Mutating a minibinder against a PadR family regulator

A phenylalanine on one of the target's helices offers its ring to the binder, with a proline next door and lysines nearby. The target is a PadR family transcriptional regulator from an unclassified Bacteroidota bacterium, possibly one domain of it. All structures and outcomes here are computed from models of the interface, not measured.

Target: MYITLNKHKNAQLIYFILKVLKEKYACAHEIKLKLESAHISYQGKDFFPVLSQLLLNKHLCYNWINKKGNPVKYYHLTRNGNSFMKSIAVN

Starting binder, 79 residues: DSTITIDIDVEENSTRYTVLIGGIKITLTVEKVGVGDYRLTIVIYDSNDRELSRIELRDLTEDAAQMIVIDILVKLANQ

This is the structural model for those sequences.
């Protein structure tokens, strides 16, 4: 499987999504809140494309959690994702 | 050895996912058409780039549109 993102480089966004999920699994909204509270600069249009890339590369997985009758995806860092995060340490 | 290629093209108000699998091309385009208002267009092409089918989903939140895209991509990758 070959996955390419266009010319946008997202190394900081990738690293901090992985870092957030290393601490605790989270839904997309909670990830965004943590990135913003940590003052991580990223473009909103890149968030879900990067998340898709991490899922397709099996760096993340997810399960469904029912929140007040609404199913919500909660993302988890995999062992492969943890190894990947270490390989791309802050650049 | 891959049987699937996925290209992700991110623009200011749209993201296009282009999937090549076998002789089939599938595009999934998430387009921002207003504040909190998104459209998902899924097009399937044959090996000659002729459109076989088209589905357009309107009035989606960003999360809903991207959730549908992610589910489709993961299923295609795991076929």

The binder's first strand pairs with the target's Y2, T4 and N6 through backbone hydrogen bonds, while its helix lies against the target's F48, L55 and L56. Each mutant is compared with the reference, the best design so far.

We begin with I4Y. In the binder's first strand, I4 rests against the target's M1 and pairs with its Y2. I4Y is predicted to compromise binding. Tyrosine keeps both contacts, so the ring adds nothing evident, and farther along, the binder's D9 loses its hydrogen bond to the target's N6.

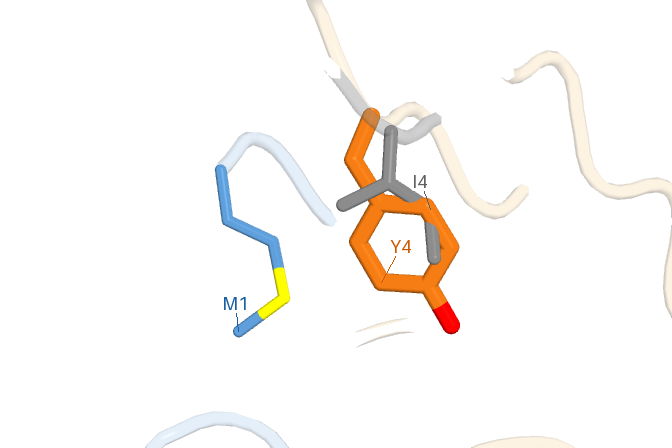
I4Y beside the target's M1, with the old side chain gray, the new one orange and target residues blue. Only one of the repeated predictions is pictured each time, with dashes for its possible hydrogen bonds; only those that persist from model to model count as bonds in the text.

T5I changes the next residue, which only grazes the target's Y2. The computed call is that binding is flat. Isoleucine grazes Y2 too, suggesting that this side chain contributes little. The reference stays.

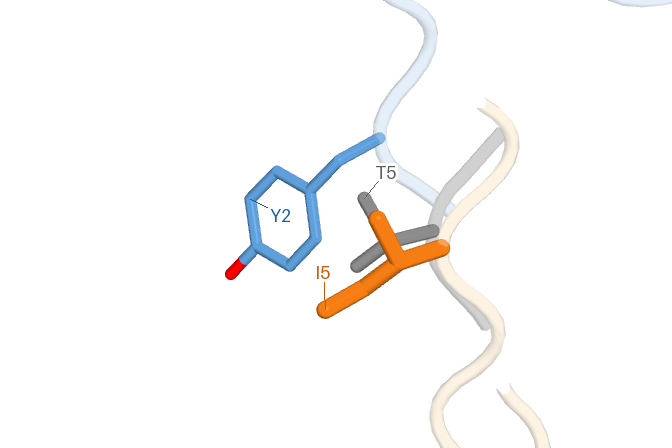
T5I beside the target's Y2.

E62Q alters a binder helix residue that forms a salt bridge with the target's K32 and leans on its F48. The mutant's affinity is estimated to be far lower than the reference's. No reliable bound arrangement emerges. Glutamine has nearly the same shape but no charge, which points to the salt bridge as important.

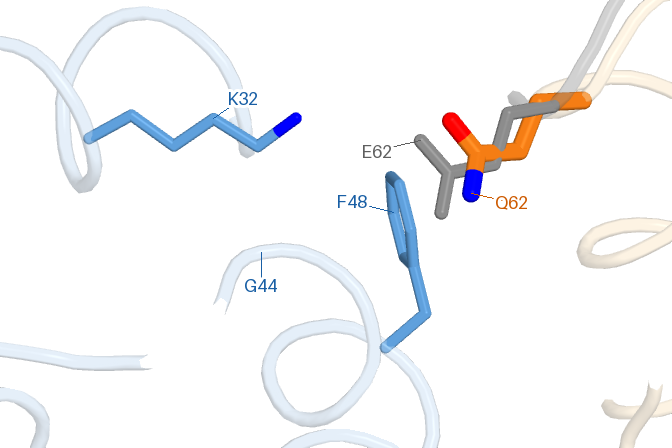
E62Q with the target's K32, G44 and F48.

I8V shortens a first-strand residue that pairs with the target's T4 and N6 and packs against its L5. For this mutant, predicted affinity declines steeply. The model cannot place the binder with confidence. Valine suits strands well, so the likelier problem is its shorter reach toward L5.

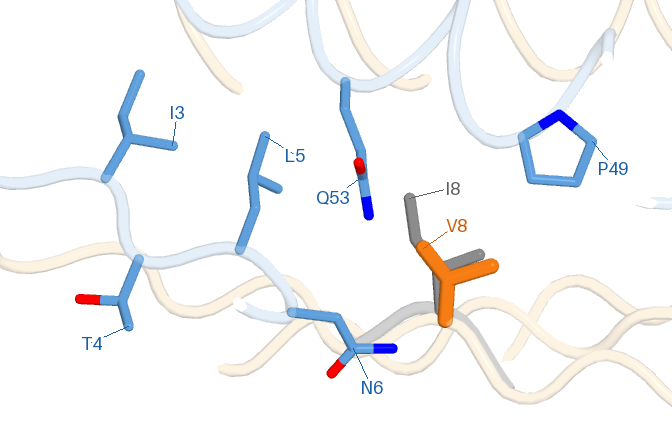
I8V with the target's I3, T4, L5, N6 and P49.

I70Y replaces a binder helix residue lying against the target's L55. Relative to the reference, it seems to strongly disfavor the modelled complex. No dependable pose is found, perhaps because a rigid, hydroxyl-tipped ring cannot fit where isoleucine does.

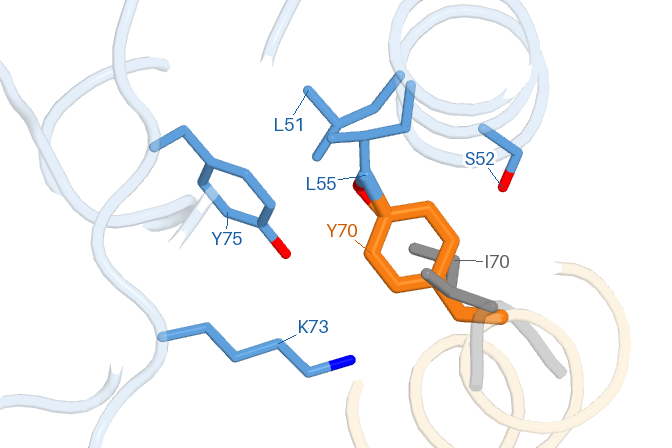
I70Y with the target's L51, S52, L55, K73 and Y75.

Q66Y sits a helical turn earlier, where glutamine touches the target's F48. In the calculations, Q66Y appears to boost binding. Tyrosine covers both F48 and P49 of the target, and aromatic rings generally pack well on phenylalanine and proline. The binder's Y17 and I70 also gain contact with the target's S52, although the bond from the binder's D9 to the target's N6 goes. Q66Y becomes the reference.

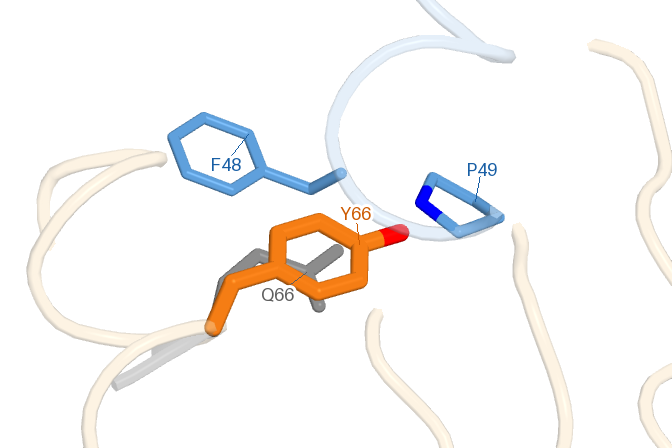
Q66Y with the target's F48 and P49.

V10H changes a first-strand valine nestled against the target's H8, K45 and P49. The predicted call is that binding is sharply down. The model settles on no convincing complex. Histidine is larger and more polar, and may be a poor fit among these neighbors.

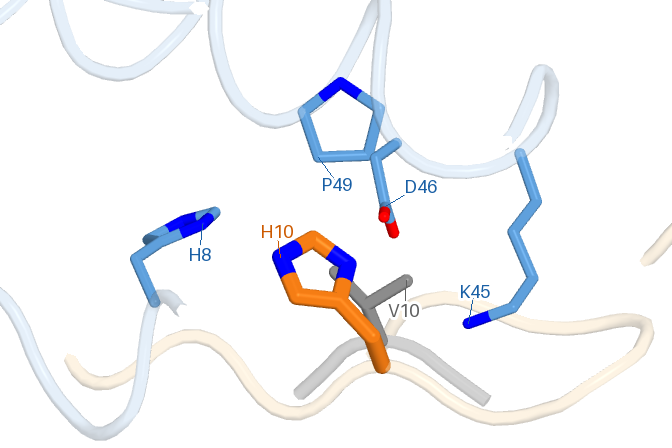
V10H with the target's H8, K45, D46 and P49.

I8V now returns on the Q66Y background, where the binder's I8 still packs against the target's L5. Its affinity is estimated to be lower than the reference's. This time a pose survives, in which valine leaves L5 and only brushes the target's P49. The binder's I6 also loses its backbone bond to the target's T4. Both backgrounds suggest that isoleucine's extra carbon helps seat the strand.

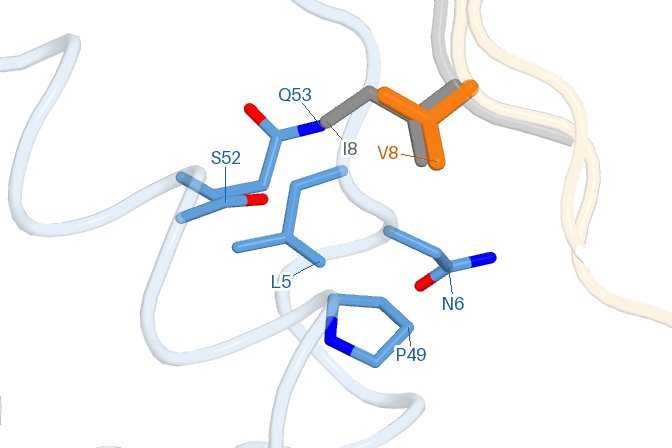
I8V with the target's L5, N6, P49, S52 and Q53.

T15K alters the binder's second strand, where threonine rests on the target's P49. For this mutant, computed affinity declines severely. There is no trustworthy pose to inspect. A long, charged side chain probably suits the proline's nonpolar ring poorly, and the target's K45 may repel it.

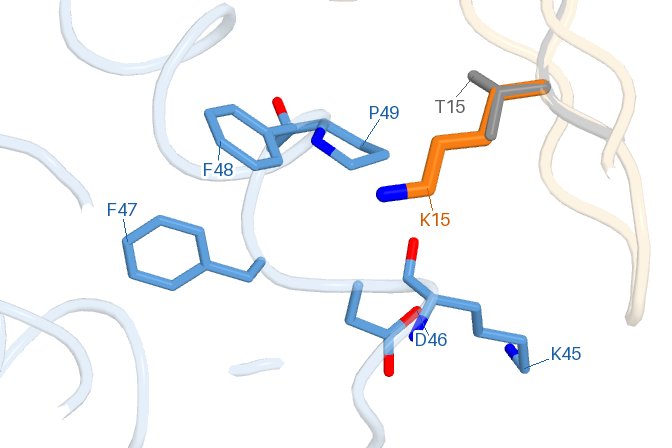
T15K, overlaid on the earlier design's pose, with the target's K45, D46, F48 and P49.

E62K reverses the charge of the binder residue that bridges to the target's K32 and touches its F48. Relative to the reference, it is predicted to disfavor complex formation. Lysine keeps the F48 contact and hydrogen bonds to the backbone of the target's G44, but the salt bridge is gone, again suggesting that an acid belongs here. The drop is milder than for E62Q, though the backgrounds differ, so the two cannot be ranked directly.

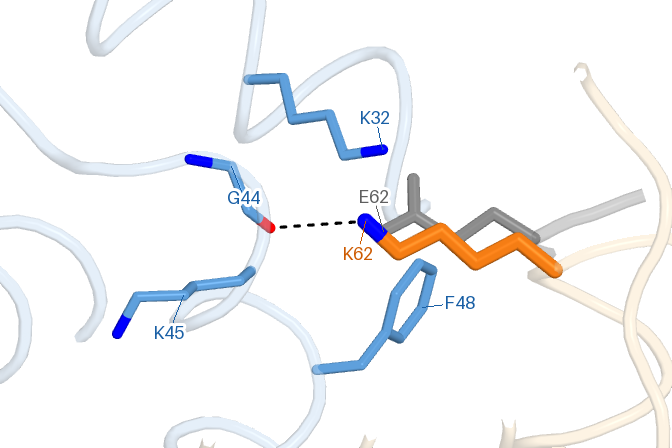
E62K with the target's K32, G44, K45 and F48.

Y17T shrinks a second-strand residue that both packs against and hydrogen bonds to the target's S52. In the model, Y17T appears to compromise binding badly. No credible docking remains. Threonine retains a hydroxyl but presumably cannot carry it as far, and the ring may also support the binder's own fold.

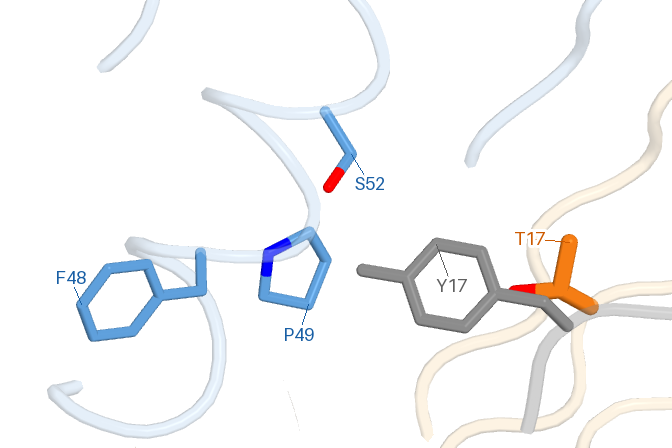
Y17T with the target's F48, P49 and S52.

T15V revisits the binder threonine on the target's P49. Here the computed call is that binding is up. Valine makes the same contact, so the contacts alone do not explain the gain. It swaps a hydroxyl for a methyl at nearly constant size, and together with T15K this suggests that the proline prefers a compact, nonpolar partner. The reference is now Q66Y/T15V.

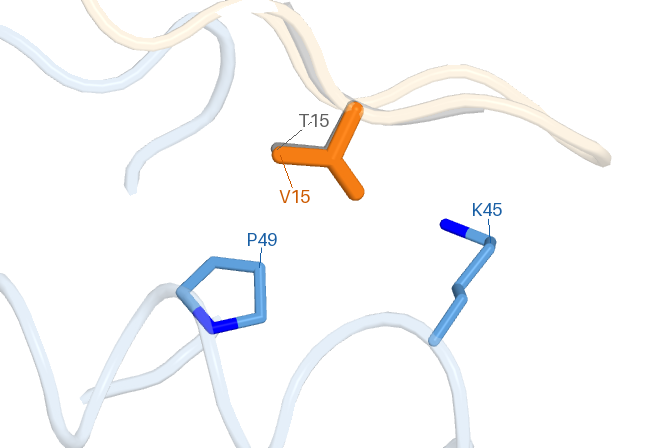
T15V with the target's K45 and P49.

M67E changes a binder helix residue that packs on the target's W64 and hydrogen bonds to its K73 through backbone. The mutant's affinity is estimated to be higher than the reference's. Glutamate gives up W64, lies against K73 and hydrogen bonds to the target's Y75. The lysine's positive charge plausibly helps, although no salt bridge is seen. The binder's D9 and V10 also bond to the target's N6, and its I70 reaches the target's Y62. M67E joins the reference.

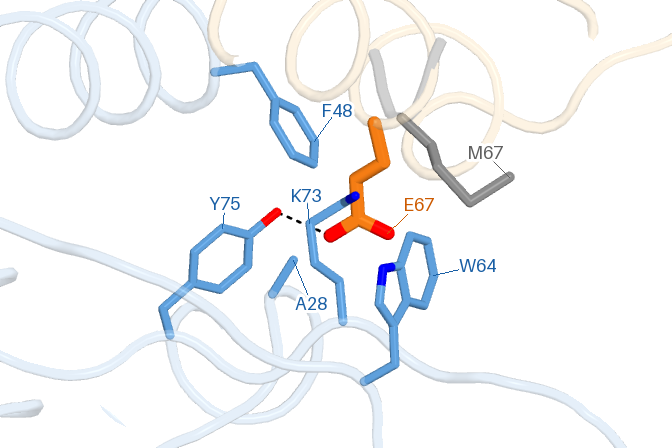
M67E with the target's F48, W64, K73 and Y75.

D7T replaces a first-strand aspartate hydrogen bonded to the target's T4. For this mutant, predicted affinity holds steady. Threonine hardly reaches T4, so that bond looks dispensable, though a new contact between the binder's E67 and the target's F48 could offset its loss. The reference is unchanged.

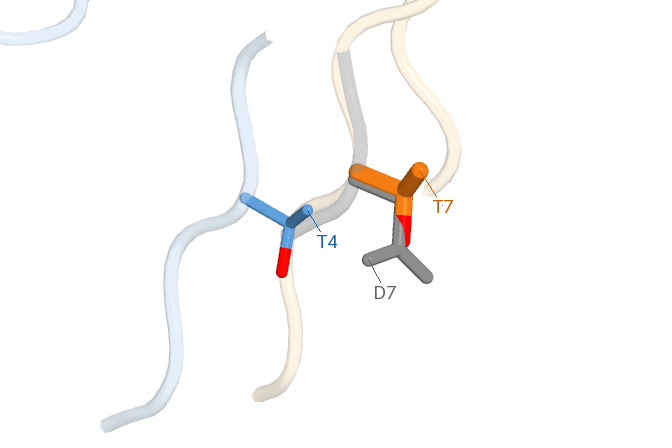
D7T beside the target's T4.

E67R swaps the charge of the binder glutamate that meets the target's K73 and Y75. Relative to the reference, it is expected to strongly disfavor complex formation. Arginine loses both partners and lies on the target's W64, while the binder's D63 loses its hold on the target's K32 and F48. With methionine ranking between glutamate and arginine, the trend fits a preference for negative charge near K73.

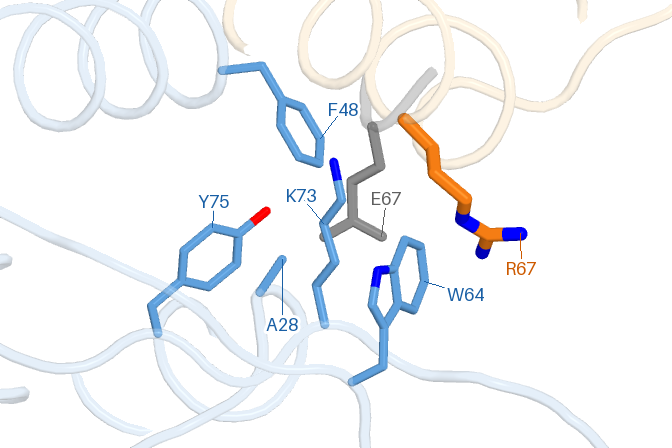
E67R with the target's F48, W64, K73 and Y75.

D63I changes a binder helix aspartate that forms a salt bridge with the target's K32 and touches its F48. In the calculations, D63I appears to be neutral. Isoleucine packs against the target's A28, H29 and F48, while the binder's first strand loses some hydrogen bonds. New packing may repay these losses, and the binder's E62 remains available to K32. The mutation is not kept.

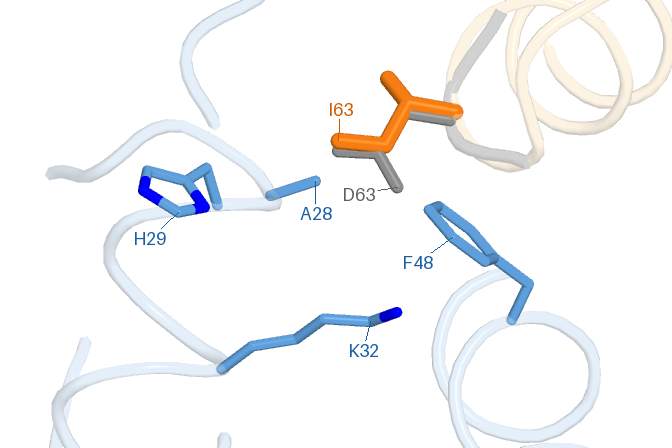
D63I with the target's A28, H29, K32 and F48.

The best design overall is Q66Y/T15V/M67E, with a confidently modelled interface and predicted binding far better than the start's.

Final binder: DSTITIDIDVEENSVRYTVLIGGIKITLTVEKVGVGDYRLTIVIYDSNDRELSRIELRDLTEDAAYEIVIDILVKLANQ

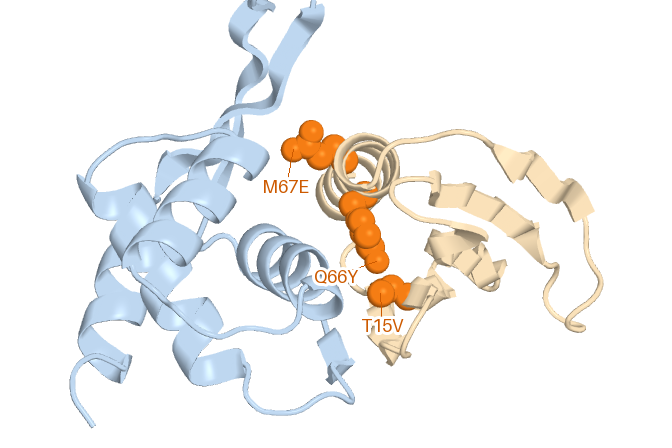
The final complex, with the target pale blue, the binder pale orange and the changed side chains as orange spheres.

The predictions favor a binder that pairs a strand with the target's N-terminal strand, with isoleucine at binder position 8 reaching the target's L5. Around the target's F48 and P49, they favor tyrosine at binder position 66 and compact valines at 10 and 15. The binder's Y17 should reach the target's S52, and its I70 should sit against the target's L55. Glutamates at binder positions 62 and 67 suit the target's K32 and its K73 and Y75, respectively.

Binder positions 5, 7 and 63 tolerate the substitutions tried. The predictions advise against tyrosine at 4 or 70, histidine at 10, shorter side chains at 8 or 17, loss of the acid at 62, and positive charge at 15, 62 or 67.